The target was a (2Fe-2S) ferredoxin domain-containing protein from Chloroflexota, with the sequence: MSQYEKHVFVCTHGPYCWYDGDVDAIFSTLKRLVSRNGLKDRIRVNRSGCLNQCGHGPMVVIYPEAVWYHLVQVDDVEEIFQAHLLNGQVVERLRYNSPPGNNKTTGHYPSPVHRMKQMEQQLDQERQAARDALRAEIASDAAPTADPPTSPLDA

The starting binder was a nanobody, with the sequence: QVQLQESGGGLVQPGGSLRLSCAASGSTSDINLMGWYRQVPGKERELVATIYNDDSTFFADSARGRFTISRGNAKNTVYLQMNNLKPEDTAVYYCWSWERPNLGRGTWGQGTQVTVSS

In silico complex, binder last:
Amino acid sequence: MSQYEKHVFVCTHGPYCWYDGDVDAIFSTLKRLVSRNGLKDRIRVNRSGCLNQCGHGPMVVIYPEAVWYHLVQVDDVEEIFQAHLLNGQVVERLRYNSPPGNNKTTGHYPSPVHRMKQMEQQLDQERQAARDALRAEIASDAAPTADPPTSPLDA
Amino acid sequence: QVQLQESGGGLVQPGGSLRLSCAASGSTSDINLMGWYRQVPGKERELVATIYNDDSTFFADSARGRFTISRGNAKNTVYLQMNNLKPEDTAVYYCWSWERPNLGRGTWGQGTQVTVSS
């Protein structure tokens, strides 16, 4: 027996999907409908990270049917729940029919949204550099006595 | 084990009204949600309106503001009042019921034709 009969993923990753709609309310409303109808052990609703469809959100994705919804707002959630989750009927007005793979389209967002994205990318680069430095220090310590450690705090 | 019987379909002019009814019989005690889907030939069935057993209701965008859904005195009968009908409302209307907590195991009626044409 599988863990769940249906898996629903709501992209709550920002900043672009946050701008497009209230992704937290979409997520919480779906969870409430599942709970209200006695389906908690059969339908799983999860937040997801970025689904690489920025510009087309908010995104709601349902498996095993492999149906992707786009432009979903809180007011759409009850229809998705009743038609798709309870009855297997795709909500065609929201069905995402984009080409496979990455479809990011982010040129239309205001500058503050892009600045938030750039800041996140800079932080990721800094974190990667810090991890690379740590890995190099560990590898140096693992080699037969090349140099003494510069400091325990560098670890 | 649940049987659904629709009635009230027919031919109507644009701007007109129709009232559909659906009677549920058989093992009805587990029904938590009843309502209506419609199907245009060559397309999938689409949700129109539903009513929970606590009388809370839902309407798809195409129905909101023009249609109402209610429960009859017998409690196992549901009505769809359709006002200001448009040619785009032409479809077979199916009653549907859902028995908590079944997935994909709701019960369908046989359908009733609604035709909106001048």

The site comprised helical target residues, including Asn37, Glu78, Glu79, Gln82, Leu86 and Asn87, and loop residues such as Leu39 and Arg42. The nanobody, numbered here sequentially, met it with all three CDRs and part of its framework. All structures and changes in binding were computed, not measured. Each mutant was built on and compared with the reference, the best design up to that point.

Thr50Ser/Phe58Lys/Gly104Gln altered two CDR2 residues and one in CDR3. Thr50 had hydrogen-bonded to target Gln82, Phe58 had lain against target Glu78, Glu79 and Gln82, and Gly104 had made a backbone hydrogen bond with target Leu86. The mutant was predicted to bind far more weakly and could not be placed reliably. Lysine might suit the glutamates in charge, but losing the broad aromatic surface, or either other change, may have outweighed that.

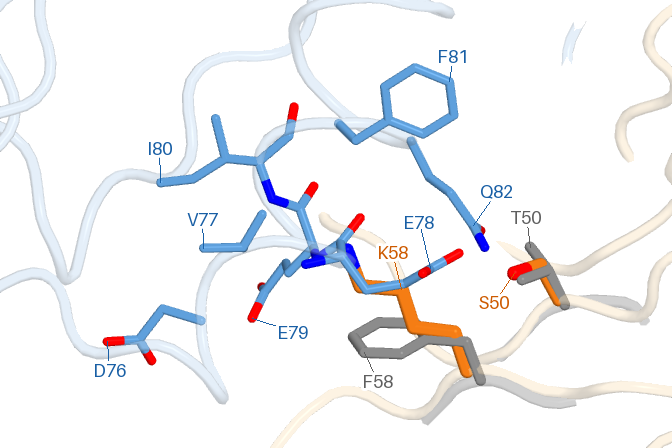
Phe58Lys and Thr50Ser laid onto the reference pose near target Glu78, Glu79 and Gln82, with old side chains gray, new ones orange and target residues blue. Dashes in these pictures mark polar contacts in a single prediction; the discussion ignores those that don't recur across predictions.

In Leu33Tyr/Tyr52Arg/Asp54Gly, the replaced CDR1 leucine had touched target Gln82. In CDR2, Tyr52 had rested on target Arg36 and hydrogen-bonded to target Glu78, while Asp54 had formed a salt bridge with that arginine. This mutant ranked far worse, with no dependable pose. Removing an acid and adding a base beside target Arg36 may have turned attraction into repulsion.

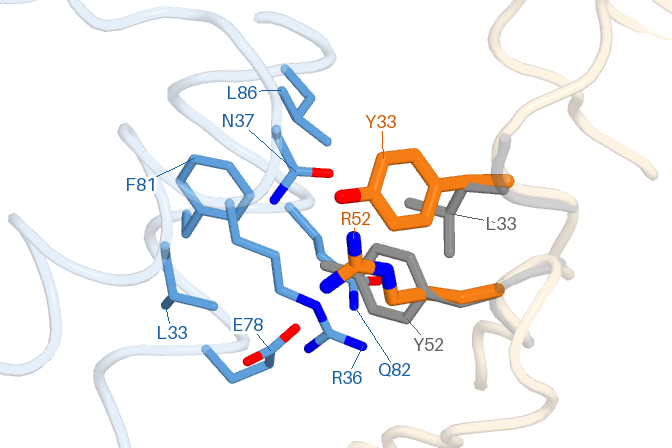
Tyr52Arg and Leu33Tyr overlaid on the reference pose, with target Arg36, Glu78 and Gln82.

Leu33Phe/Tyr52Gln/Asp54Glu changed the same contacts with target Gln82, Glu78 and Arg36 while preserving charge. It underperformed badly in silico, and its placement was uncertain. Keeping the acid was not enough, which suggested that side-chain shape also mattered.

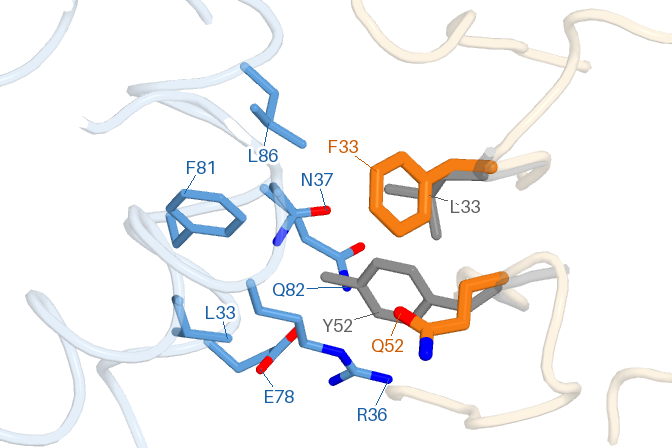
Tyr52Gln and Leu33Phe overlaid on the reference pose, with target Arg36, Glu78 and Gln82.

Leu33Arg/Trp98Phe/Pro101Val combined another replacement beside target Gln82 with two in CDR3. Trp98 had covered target Asn37, Leu39 and Leu86, and the Pro101 backbone had hydrogen-bonded to target Arg42. By the model, the mutant was much less likely to bind. No credible complex emerged, so the cause remained open, although a charged arginine could be costly where leucine had packed.

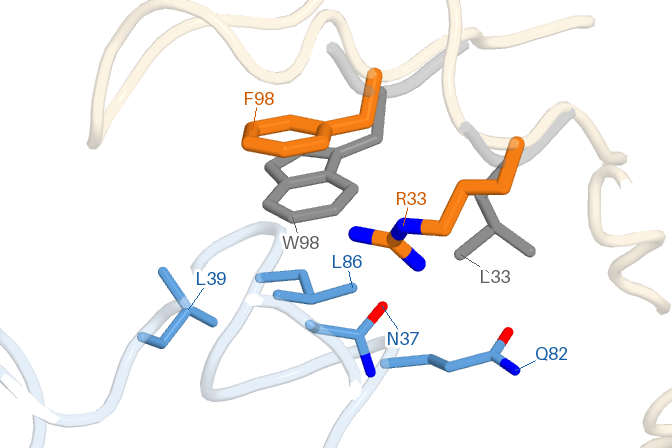
Leu33Arg and Trp98Phe overlaid on the reference pose, with target Asn37, Leu39, Gln82 and Leu86.

Ser56Tyr/Glu99Asp/Arg105His replaced a CDR2 serine that had hydrogen-bonded to target Arg36, and two CDR3 residues without stable target contacts. The mutant ranked better and became the reference. Tyr56 lay against target Arg36 and Glu78 and hydrogen-bonded to the latter, His105 made a backbone hydrogen bond with target Leu86, and Asp99 stayed out of contact. Binder Arg100 also gained hydrogen bonds to target Asn37 and Arg42, while binder Asn32 lost its bond to target Asn37. The longer reach of tyrosine plausibly helped, but no mutation was tested alone.

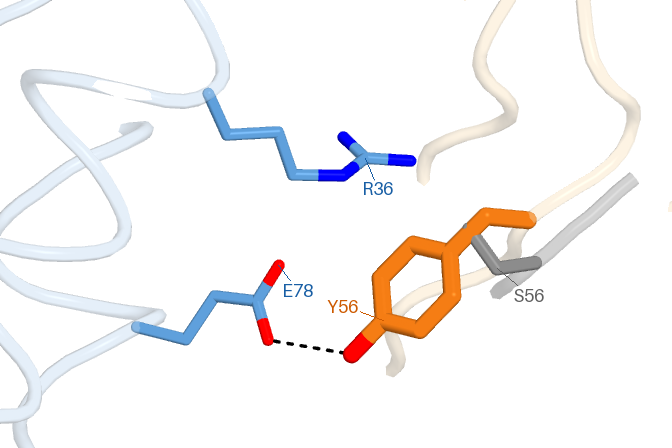
Ser56Tyr beside target Arg36 and Glu78.

Trp96His/Trp98Ile/Gly104Phe lay entirely in CDR3. Trp96 had packed against and hydrogen-bonded to target Asn87, Trp98 had touched target Leu39 and Leu86, and Gly104 had paired with the backbone of target Leu86 and Gly88. Predicted binding was far weaker, and no pose could be trusted. Phenylalanine may have crowded the close backbone approach, though both tryptophans were lost as well.

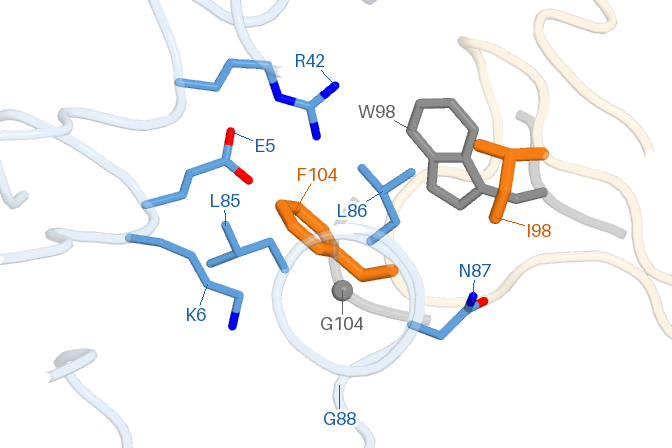
Gly104Phe and Trp98Ile near target Leu85, Leu86, Asn87 and Gly88.

Tyr52Asp/Trp96Leu/Arg100Lys replaced residues that had each made a hydrogen bond: Tyr52 now with target Asn37, Trp96 with target Asn87, and Arg100 with the backbone of target Asn37. The mutant ranked far below the reference and lacked a convincing pose. Aspartate was probably too short to stand in for tyrosine, but its effect could not be separated from the others.

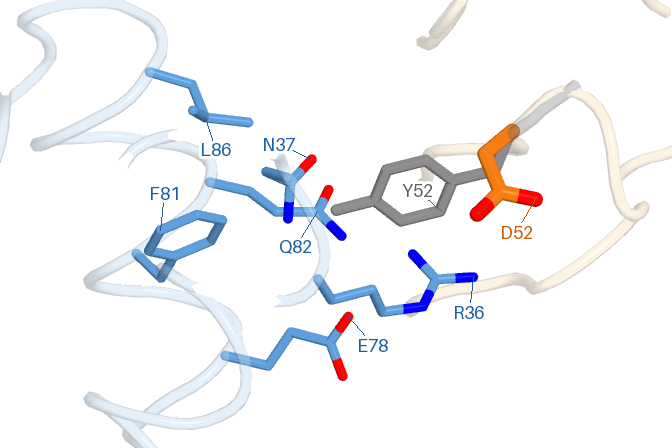
Tyr52Asp overlaid on the reference pose, with target Arg36, Asn37 and Glu78.

Trp96Ser, on its own, removed the indole that had engaged target Asn87. This mutant was predicted to bind more tightly and was carried forward as the reference. Serine only grazed that asparagine, but framework Tyr37 and Arg45 gained packing against target Ala83 and Gln89, respectively, and binder Gly104 gained a backbone hydrogen bond with target Leu85. An unfavorable approach of binder Asp61 to target Asp76 also disappeared. The small side chain may have let the surrounding surfaces settle together.

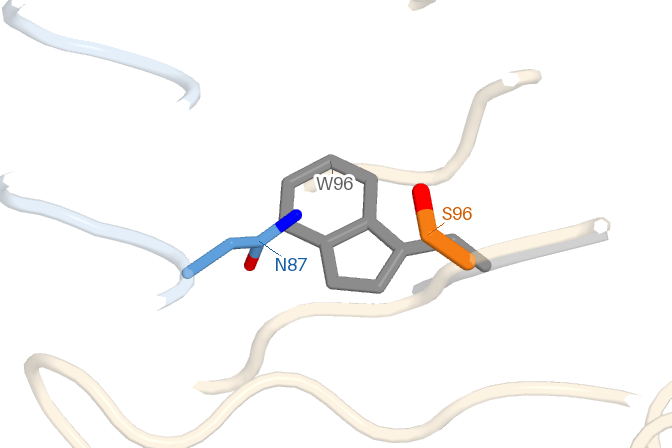
Trp96Ser beside target Asn87.

Thr50Ser/Tyr52Phe/Tyr56His altered three CDR2 residues that had packed against and hydrogen-bonded to target Gln82, Asn37 and Glu78, respectively. The model judged it far less likely to bind and gave no reliable pose. Although each mutation was conservative, each removed a methyl or hydroxyl group that may have contributed to the fit.

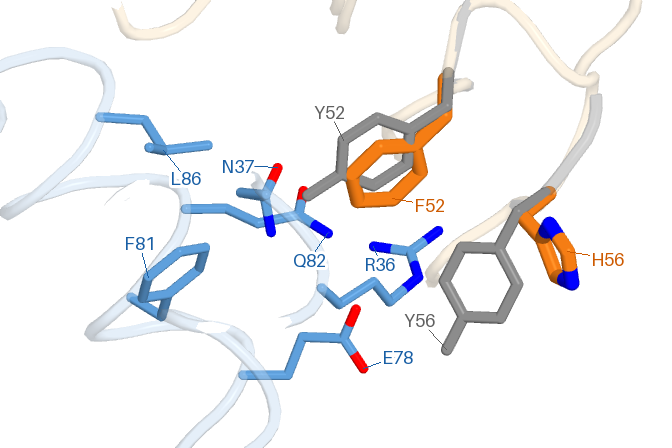
Tyr52Phe and Tyr56His overlaid on the reference pose, with target Arg36, Asn37 and Glu78.

Tyr52Phe alone kept the ring that had rested on target Asn37 but deleted its hydroxyl. It ranked far worse, without a trustworthy placement. The hydrogen bond to that asparagine therefore appeared important, and this mutation could by itself have accounted for the preceding result.

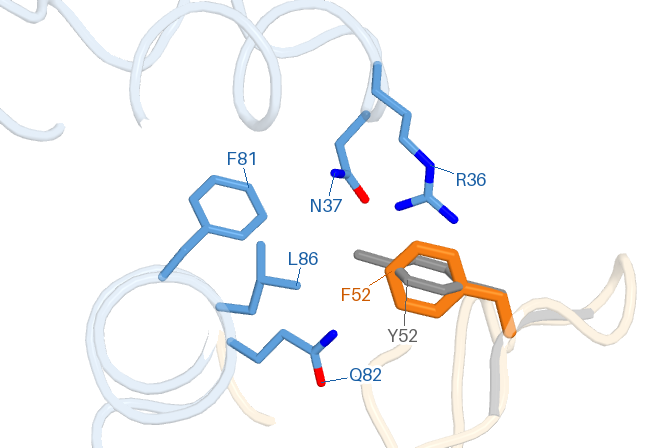
Tyr52Phe overlaid on the reference pose, with target Arg36, Asn37 and Gln82.

Gly104Asn added a side chain where the binder backbone had hydrogen-bonded to target Leu85 and Leu86. The mutant underperformed the reference in silico by a wide margin. Asn104 reached target Lys6 with a hydrogen bond and kept the bond to Leu86, but lost that to Leu85. Binder Trp98 lost its hydrogen bond to target Leu86, and binder Leu33 and Arg45 lost packing. A side chain here probably disturbed the backbone pairing, consistent with the earlier mutants carrying glutamine or phenylalanine.

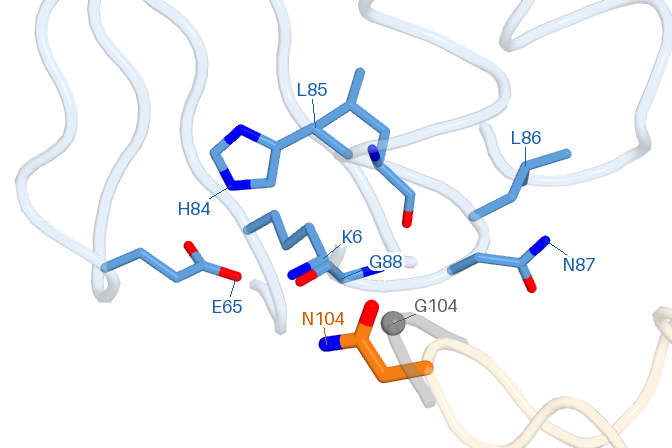
Gly104Asn among target Lys6, Leu85, Leu86 and Gly88.

His105Gln exchanged a CDR3 residue that by then only brushed target Leu86 and Asn87. Predicted binding was essentially unchanged, and the reference was retained. Glutamine made similarly faint contacts, extending to target Gly88, so this side chain seemed to contribute little.

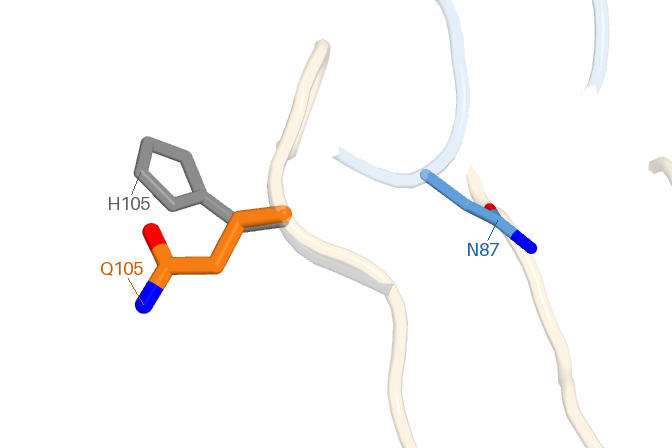
His105Gln beside target Asn87.

Tyr52Arg put a flexible, charged hydrogen-bond donor in place of the tyrosine that had engaged target Asn37. It was predicted to bind much more weakly, and its pose was unresolved. Since phenylalanine had fared similarly, the position seemed to need ring and hydroxyl together; nearby target Arg36 may also have repelled the new charge.

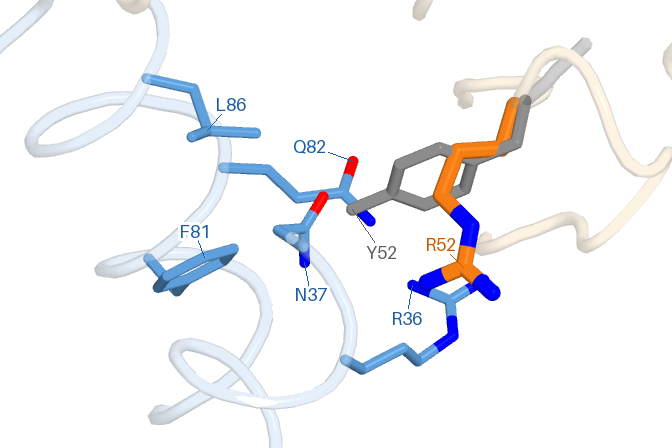
Tyr52Arg overlaid on the reference pose, with target Arg36, Asn37 and Gln82.

Tyr52Phe/Phe58Gly/Asn102Asp removed the hydroxyl facing target Asn37 and the ring covering target Glu78, Glu79 and Gln82, and acidified a CDR3 residue that had skimmed target Leu86. The ranking was far worse, and no orientation was well supported. Because Tyr52Phe alone had been so costly, little could be inferred about the other two mutations.

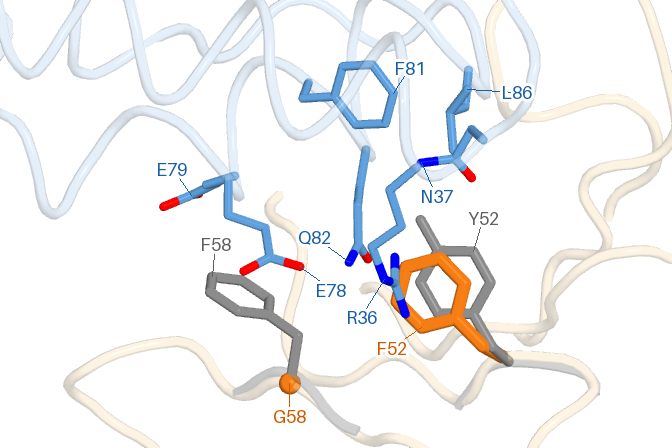
Tyr52Phe and Phe58Gly overlaid on the reference pose, with target Asn37, Glu78, Glu79 and Gln82.

Tyr56Gly/Trp98Phe/Pro101Arg replaced a tyrosine hydrogen-bonded to target Glu78, a tryptophan that had touched target Leu39 and Leu86 and bonded to the latter's backbone, and a proline at the fringe of target Arg42. The mutant ranked about level with the reference, which was kept. Phe98 still met target Leu86, whereas Gly56 and Arg101 made no lasting contacts. Salt bridges from binder Asp54 to target Arg36 and from binder Arg100 to target Asp41 may have offset the losses, although Arg100 also came near the like charge of target Arg42.

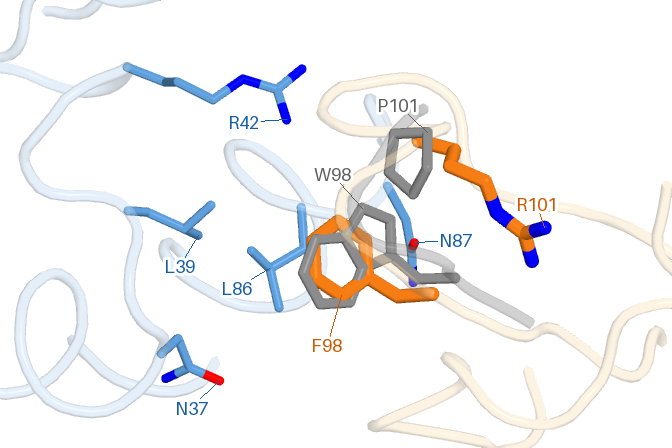
Trp98Phe and Pro101Arg near target Leu39, Arg42 and Leu86.

The best design overall was Ser56Tyr/Trp96Ser/Glu99Asp/Arg105His, which ranked far better than the starting nanobody and had a confidently predicted interface. Its sequence was: QVQLQESGGGLVQPGGSLRLSCAASGSTSDINLMGWYRQVPGKERELVATIYNDDYTFFADSARGRFTISRGNAKNTVYLQMNNLKPEDTAVYYCSSWDRPNLGHGTWGQGTQVTVSS

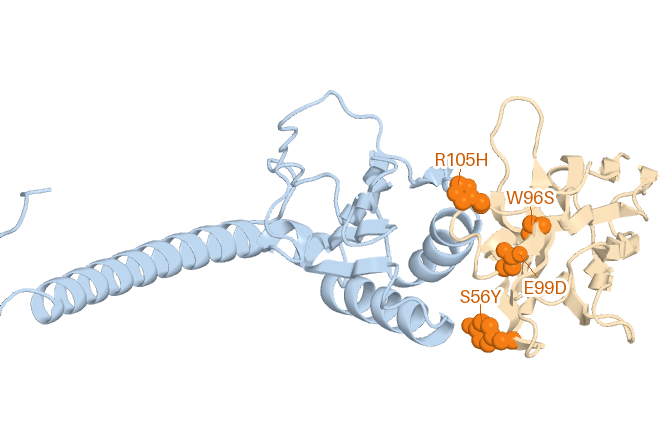
The final complex, with the target pale blue, the binder pale orange and side chains that differ from the start as orange spheres.

The predictions favored tyrosine at binder position 52, offering target Asn37 both a ring and a hydroxyl, and glycine at 104, pairing with the backbone of target Leu85 and Leu86. They also preferred a small serine to tryptophan at binder position 96, opposite target Asn87. Binder Leu33, Thr50 and Phe58 enclosed target Gln82 and appeared worth keeping, though none was mutated alone. Target Leu86 was covered by hydrophobic binder residues, an aromatic at 98 and leucine at 103, while framework Tyr37, Arg45 and Trp108 met target Gln89. Binder positions 56, 101 and 105 seemed more permissive. The changes most clearly disfavored were removing the Tyr52 hydroxyl, placing a positive charge at that position, and adding a side chain to Gly104.